# Mutating a minibinder against a bacterial HEPN domain protein

The surface that the binder covered on this bacterial HEPN domain-containing protein was mostly helical. It mixed aromatic rings and aliphatic side chains with several lysines and an arginine. The binder was a 72-residue miniprotein that met it with three helices and a loop.

Target sequence: MGVAEAMYEKGKYTYALFVGHLSLEKLLKALVVKTTQKHAPYTHSLPLLADKSGIQIPKKTIKSLARFMEFHFEARYPDEQQNFYKKCTKKFATKKLQEIREAFIWLKERL

Starting binder sequence: QDTDLIEFFISLFEDNEEVRELFIKALREYVEPFREADDGSFVFKDFPFDDDEEPEFFLSFLEELIRLLEAQ

In silico complex, binder last:
Amino acid sequence: MGVAEAMYEKGKYTYALFVGHLSLEKLLKALVVKTTQKHAPYTHSLPLLADKSGIQIPKKTIKSLARFMEFHFEARYPDEQQNFYKKCTKKFATKKLQEIREAFIWLKERL
Amino acid sequence: QDTDLIEFFISLFEDNEEVRELFIKALREYVEPFREADDGSFVFKDFPFDDDEEPEFFLSFLEELIRLLEAQ
Repeated sequence: MGVAEAMYEKGKYTYALFVGHLSLEKLLKALVVKTTQKHAPYTHSLPLLADKSGIQIPKKTIKSLARFMEFHFEARYPDEQQNFYKKCTKKFATKKLQEIREAFIWLKERL
Repeated sequence: QDTDLIEFFISLFEDNEEVRELFIKALREYVEPFREADDGSFVFKDFPFDDDEEPEFFLSFLEELIRLLEAQ
């Protein structure tokens, strides 16, 4: 595997985690709309959207949502992005995607 | 080539058409500006691959995901 292919493989996991964050953001915004009958806040903050969602979300899930914020490209400062890129291995991403799936399924069932 | 990651997201939405459609819309809104601004002077925002010109691979991943989600 060439260097360019190795960098692509690592980069796709950062993309997957970003897409995972986006899926939770949109789901939480849909929950906010359902419970308040108002527009969801214009934010990428999963903890804020969870707070506004109108449902009781377990503390463990709230903590996970806060940790998922580092997966959003625009939420990271430049030096944090370099550090995140280095730690975002297949093993790390696979574990985090499973955590995202668990949160997503729990939230989806309440929509 | 990115089948395992695409299958992960397909499985998230397979039981809920409303959530799937919201996600498809979000993905389309995210990718469309990059296609329309493809004049060679624009850089894909927040791309971790500054040096290797990989934004086409990310766009290809998103477009394939959209296509497969719509086929559900």

Nothing here was measured: every structure and outcome came from computational prediction. Each variant was made from the working design, meaning the best binder up to that point, and compared with it. All mutations were in the binder.

## A26->V

The predicted effect of A26->V was strongly negative. In helix 2, the alanine had rested against target K26, but with valine the binder could not be placed reliably. Valine branches close to the backbone and favors helices less than alanine, so crowding or a less stable helix may have been responsible.

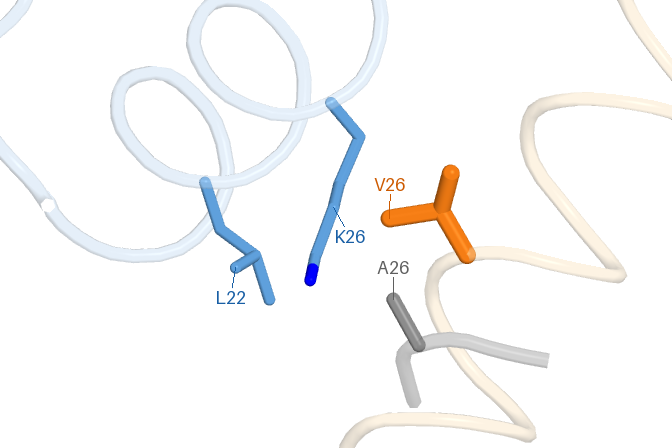
A26->V near target L22 and K26, with the old side chain gray, the new one orange and target residues blue. In every panel, a dashed line is a polar contact in that particular model; only those that persist from model to model count as bonds in the text.

## F58->E

The F58->E variant was expected to be a much weaker binder. The helix 3 phenylalanine had lain against target Y15 and F18, and no dependable complex emerged after its replacement. Glutamate probably put a charge where those two rings favored a nonpolar partner.

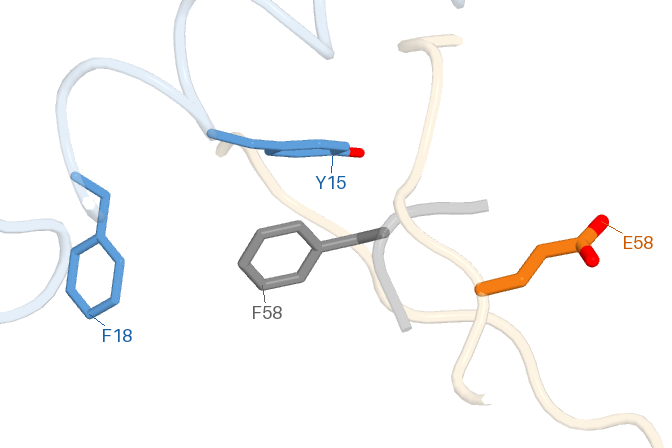
F58->E beside target Y15 and F18, with the variant overlaid on the earlier pose.

## D46->V

D46->V made little predicted difference. The loop aspartate had only grazed target E74, whereas valine touched target F73 and E74 and made a backbone hydrogen bond to target Q81. Binder F47, P48 and F57 also gained contacts, with target F73, Q81 and A4 respectively. A broader interface was not automatically better, and the mutation was not kept.

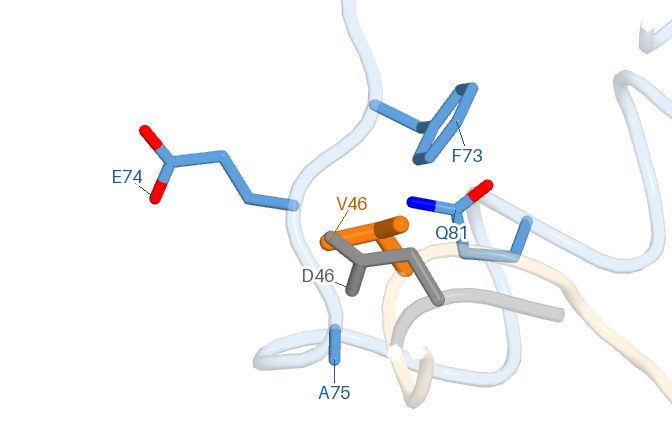
D46->V with target F73, E74 and Q81.

## F8->E + L12->D

Together, F8->E + L12->D underperformed badly in silico. On helix 1, F8 had covered target L97 and R101, while L12 had met target R101 and F104 and hydrogen-bonded through the backbone to target K108. Acids might seem suited to these basic neighbors, yet the binding mode became uncertain. Lost nonpolar packing was a likely cause, though neither mutation was tested alone.

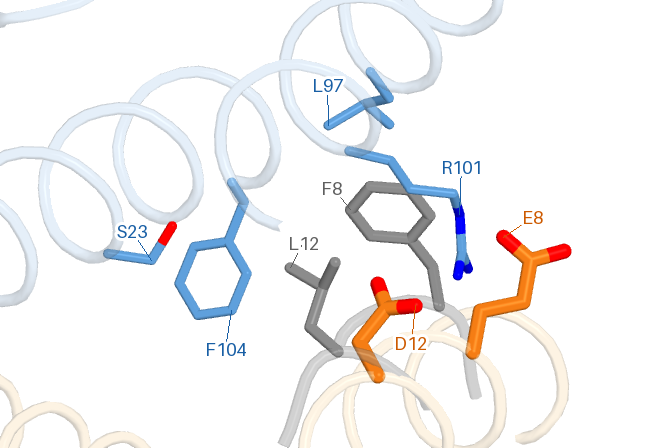
F8->E + L12->D overlaid on the earlier pose, near target L97, R101 and F104.

## F23->W + F61->P

F23->W + F61->P had a large negative predicted effect and left no trustworthy placement. Binder F23 had sat against target V19, L22 and S23, while binder F61 had just brushed target V19. Tryptophan may have been too bulky, proline may have disrupted helix 3, or both.

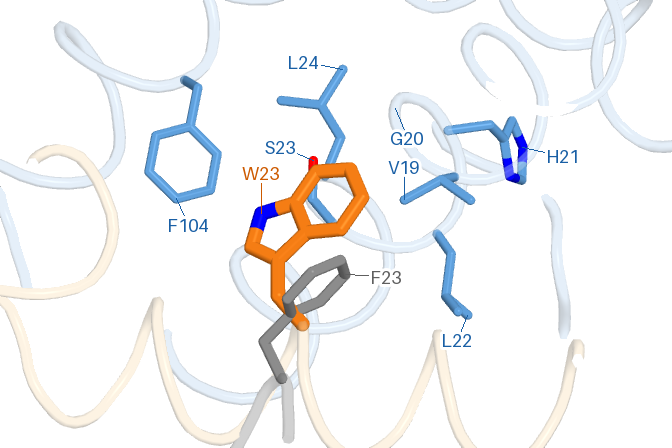
F23->W overlaid on the earlier pose, among target V19, L22 and S23.

## E54->L

With E54->L, the design was expected to be a weaker binder. The loop glutamate had scarcely reached target Y15. Leucine contacted target G11 and Y15, with a backbone hydrogen bond to the latter, and binder F13 reached target S23. These added contacts did not explain the decline.

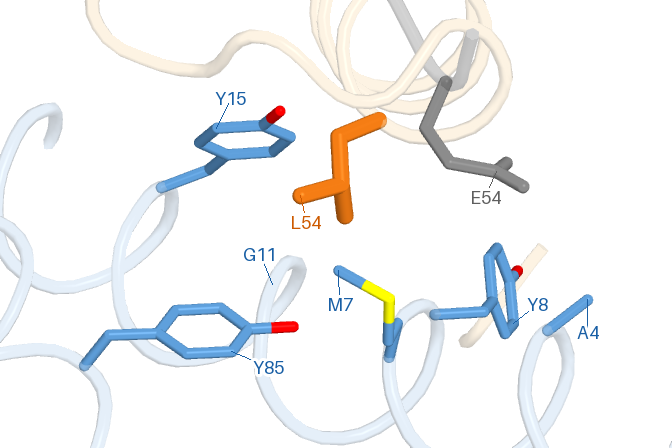
E54->L with target G11 and Y15.

## F49->W

The predicted effect of F49->W was neutral. Tryptophan preserved this loop position's contact with target Y15 and extended to target F73. The larger ring apparently fitted but offered no advantage.

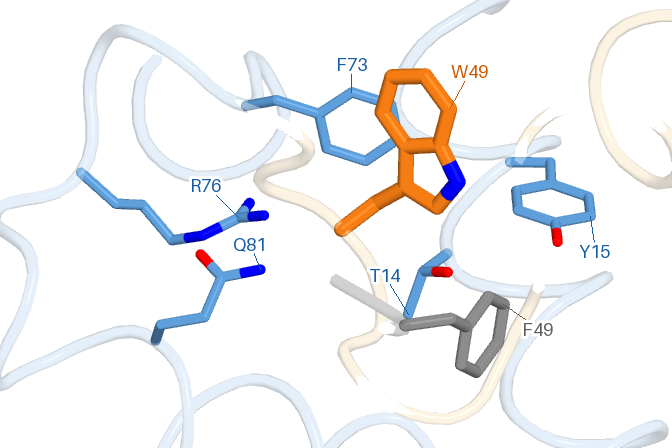
F49->W near target Y15 and F73, with the old binder overlaid on the new pose.

## D46->R

D46->R roughly matched the working design in silico. The loop residue traded a glancing contact with target E74 for one with target F73, against which binder F47 also settled. Despite the charge reversal, no salt bridge to target E74 appeared.

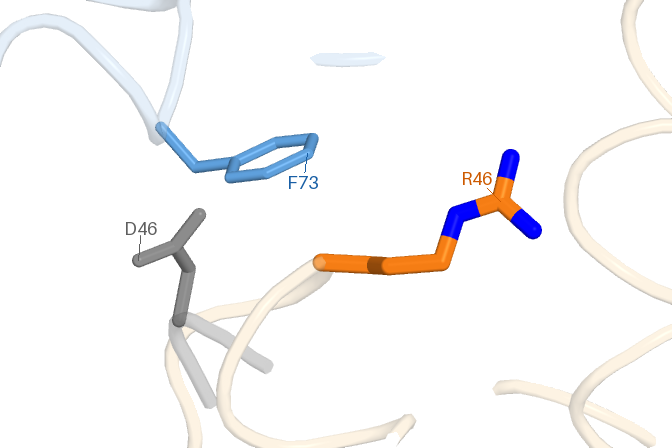
D46->R near target F73, with the old binder overlaid on the new pose.

## Y30->F + F49->Y

The Y30->F + F49->Y variant was expected to bind about as well as the working design. The rings kept their respective partners, target F18 and Y15, and binder D51 picked up target M7. This suggested that ring packing mattered more here than the hydroxyl groups.

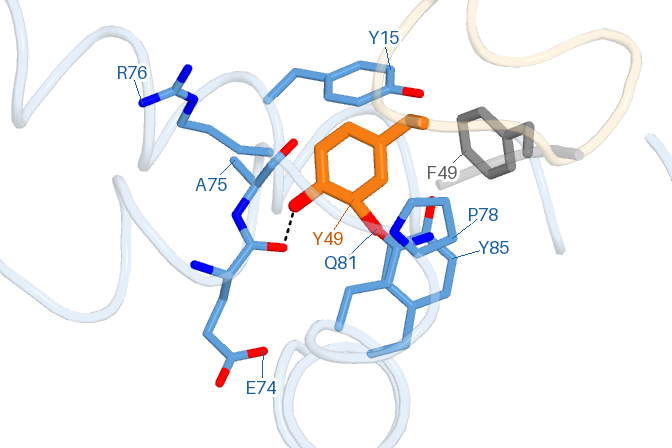
F49->Y near target Y15, with the old binder overlaid on the new pose.

## D46->Q + F47->M

D46->Q + F47->M left the prediction essentially unchanged. Binder position 46 lost its faint contact with target E74, and position 47 had no consistent partner before or after. The loop seemed to have little at stake there.

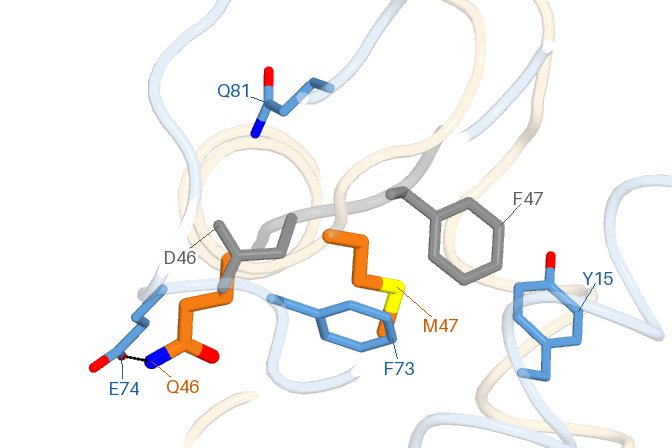
D46->Q + F47->M with target F73, E74 and Q81.

## F57->Y + S60->R

No appreciable predicted effect followed from F57->Y + S60->R in helix 3. Tyrosine leaned on target Y8 as phenylalanine had, while neither serine nor arginine steadily engaged the target. Retaining the ring plausibly preserved the packing.

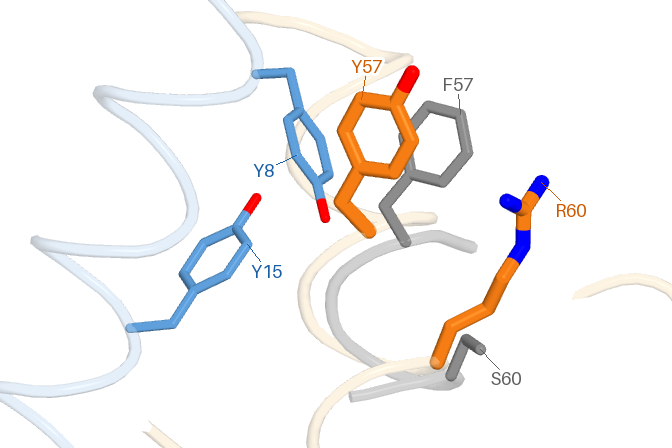
F57->Y + S60->R with target Y8 and Y15.

## F9->V + D46->Y

F9->V + D46->Y underperformed by a wide margin in silico, with no reliable docking arrangement. Binder F9 had covered target A16, V19 and G20, whereas binder D46 had hardly touched target E74. Small residues such as alanine and glycine leave room for a ring, which valine may have failed to fill. The loop tyrosine could also have contributed.

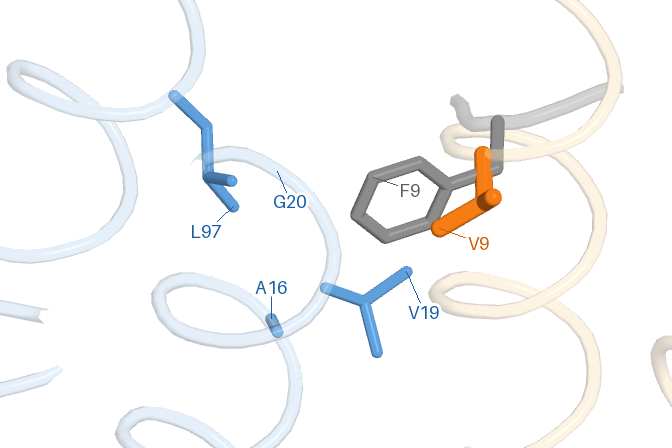
F9->V with target A16, V19 and G20.

## F23->I + F58->Y

A far weaker binder was expected from F23->I + F58->Y, and its position on the target was unresolved. Binder F23 had fitted against target V19, L22 and S23, and binder F58 against target Y15 and F18. Isoleucine may have had an unsuitable shape, or tyrosine may have buried an unpaired hydroxyl. The starting sequence remained the working design.

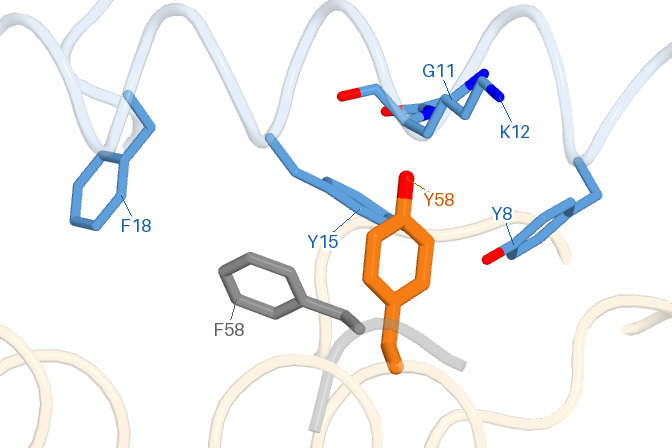
F58->Y overlaid on the earlier pose, beside target Y15 and F18.

## L59->I

The predicted effect of L59->I was strongly positive, and this variant became the working design. Neither side chain at this helix 3 position made lasting contact with the target. Elsewhere, binder A26, F47 and P48 gained target L22, F73 and Q81 respectively, while binder F49 left target Y15.

Isoleucine may have adjusted the binder's internal packing and so the face it presented. Similar loop contacts had appeared with D46->V without benefit, however, so the contacts did not fully explain the gain.

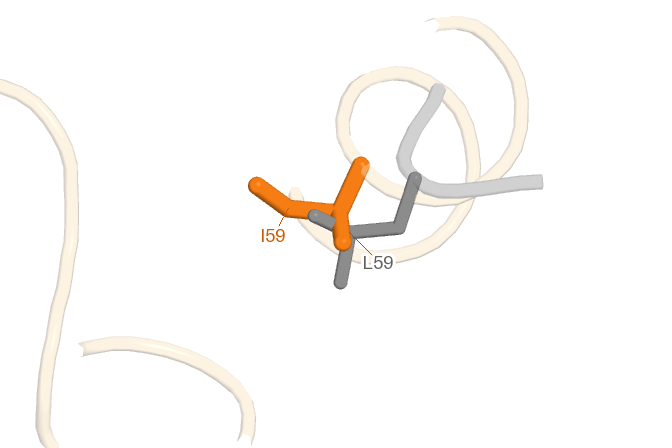
L59->I, with no target residue near enough to be drawn.

## L65->F

L65->F markedly underperformed the new working design in silico. The helix 3 leucine had only skimmed target V19; phenylalanine pressed against it, and binder F9 gained target L97. The contacts gave no clear reason for the loss, though the bigger ring may have strained the binder's core.

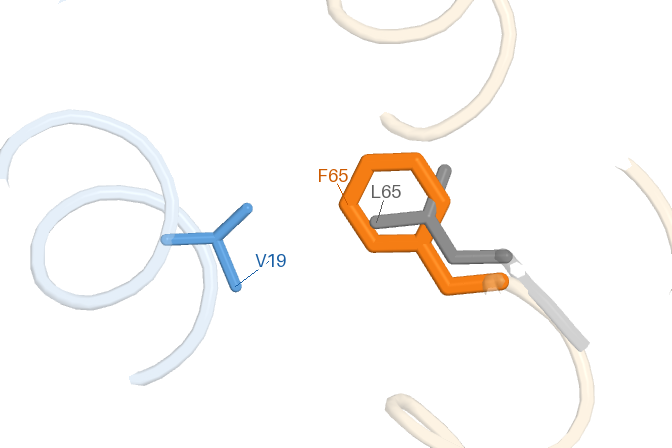
L65->F beside target V19.

## L22->V

L22->V was neutral in silico and was not retained. The helix 2 leucine had lightly touched target K26 and A30, and valine sat more firmly on that lysine. Binder D2 gained a hydrogen bond to target Y8 while binder F57 lost target M7, changes that may have balanced out.

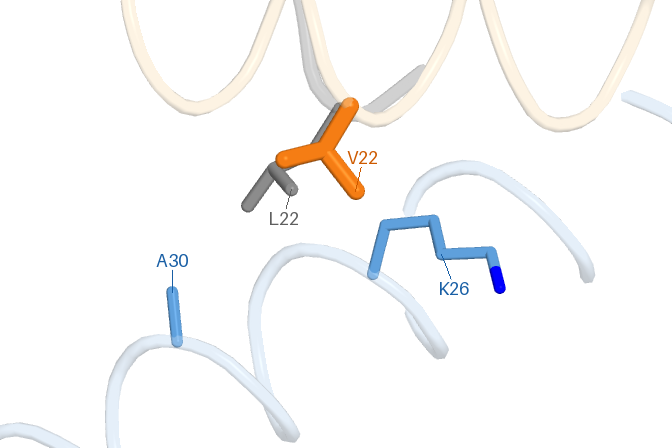
L22->V with target K26 and A30.

## V19->L + F47->M

The V19->L + F47->M variant was expected to be a stronger binder and became the working design. Binder V19 in helix 2 had by then come to rest on target L27, a contact that leucine kept. In the loop, F47 had touched target Y15 and F73, and methionine retained only F73.

Leucine's longer reach and preference for helices could have helped, as could methionine's flexibility. F47->M had appeared in a neutral pair on the starting design, but neither mutation was isolated, so the credit belonged to the combination.

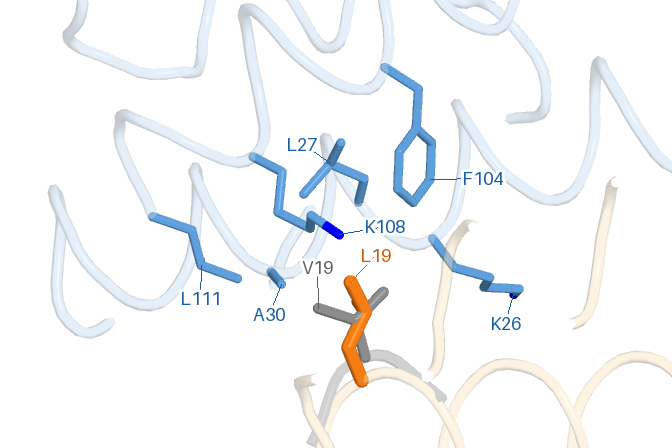
V19->L with target L27, F104 and K108.

## V43->T

With V43->T, predicted binding stayed about level, and the working design was unchanged. Neither residue held a contact with the target, so this loop site plausibly had no difficulty accepting a polar side chain of similar size.

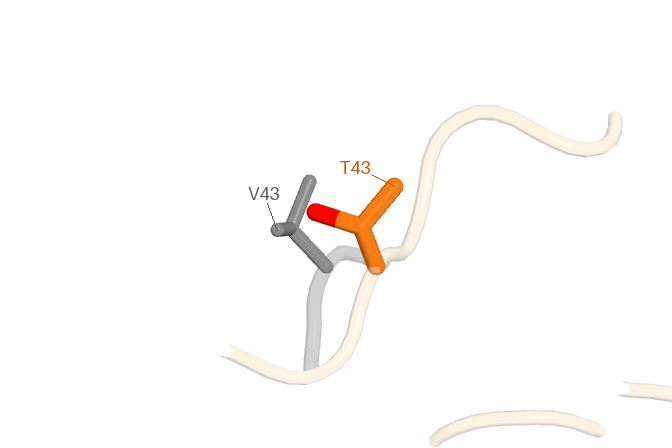
V43->T, with no target residue close enough to show.

## L19->R

L19->R had a sharply negative predicted effect. The binder's leucine had nestled against target L27, and with arginine no convincing complex was found. Since valine and leucine had both been accommodated, this nonpolar site probably disfavored a long, charged side chain.

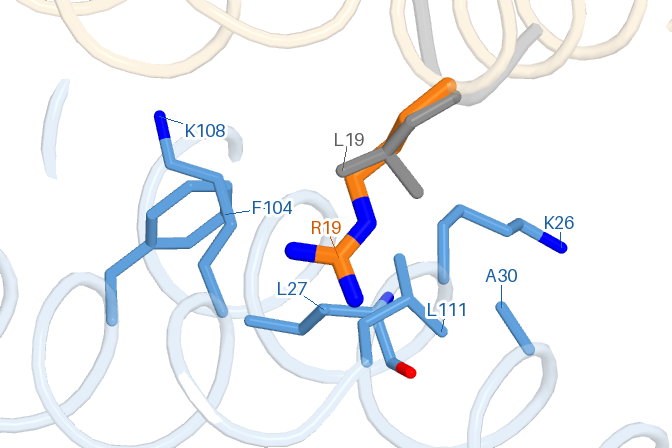
L19->R overlaid on the earlier pose, near target K26, L27 and K108.

## The resulting design

The best design carried V19->L + F47->M + L59->I. It far outperformed the starting binder in silico, and its interface was predicted with confidence.

Final binder sequence: QDTDLIEFFISLFEDNEELRELFIKALREYVEPFREADDGSFVFKDMPFDDDEEPEFFISFLEELIRLLEAQ

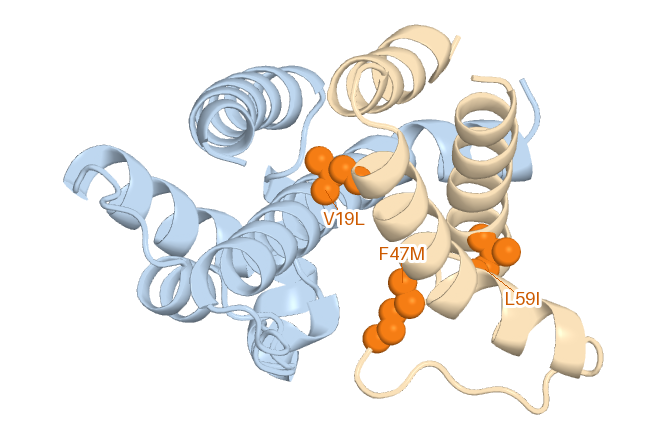
The final complex, with the target pale blue, the binder pale orange and side chains that differ from the start as orange spheres.

## What the predictions favored against this target

The predictions favored a nonpolar face spread over all three binder helices. In helix 1, F9 covered target A16, V19 and G20, flanked by L5 on target K12, Y13 and A16, F8 on target L97 and R101, and L12 and F13 on target F104. Helix 2 did best with leucine at 19 against target L27, phenylalanine at 23 against target V19, L22 and S23, and a small alanine at 26. In helix 3, F57, F58 and F61 together met the aromatic patch of target Y8, Y15 and F18. Isoleucine was preferred to leucine at binder position 59, away from the interface.

Polar contacts completed the modelled interface: binder D2 and D15 formed salt bridges with target K12 and K108 respectively, and binder S11 and E53 hydrogen-bonded to target R101 and Y15. Binder M47 and P48 lay on target F73. Loop positions 43, 46 and 49 tolerated substitutions, and binder positions 30 and 57 accepted either phenylalanine or tyrosine.

The predictions argued against arginine at binder position 19, glutamate at 58, paired acids at 8 and 12, extra bulk at 26 or 65, and leucine at 54. Replacing binder F9 or F23, or putting proline in helix 3, also looked risky, although that evidence came only from double mutations. Overall, they favored preserving the central phenylalanines and making modest changes among nonpolar residues around them.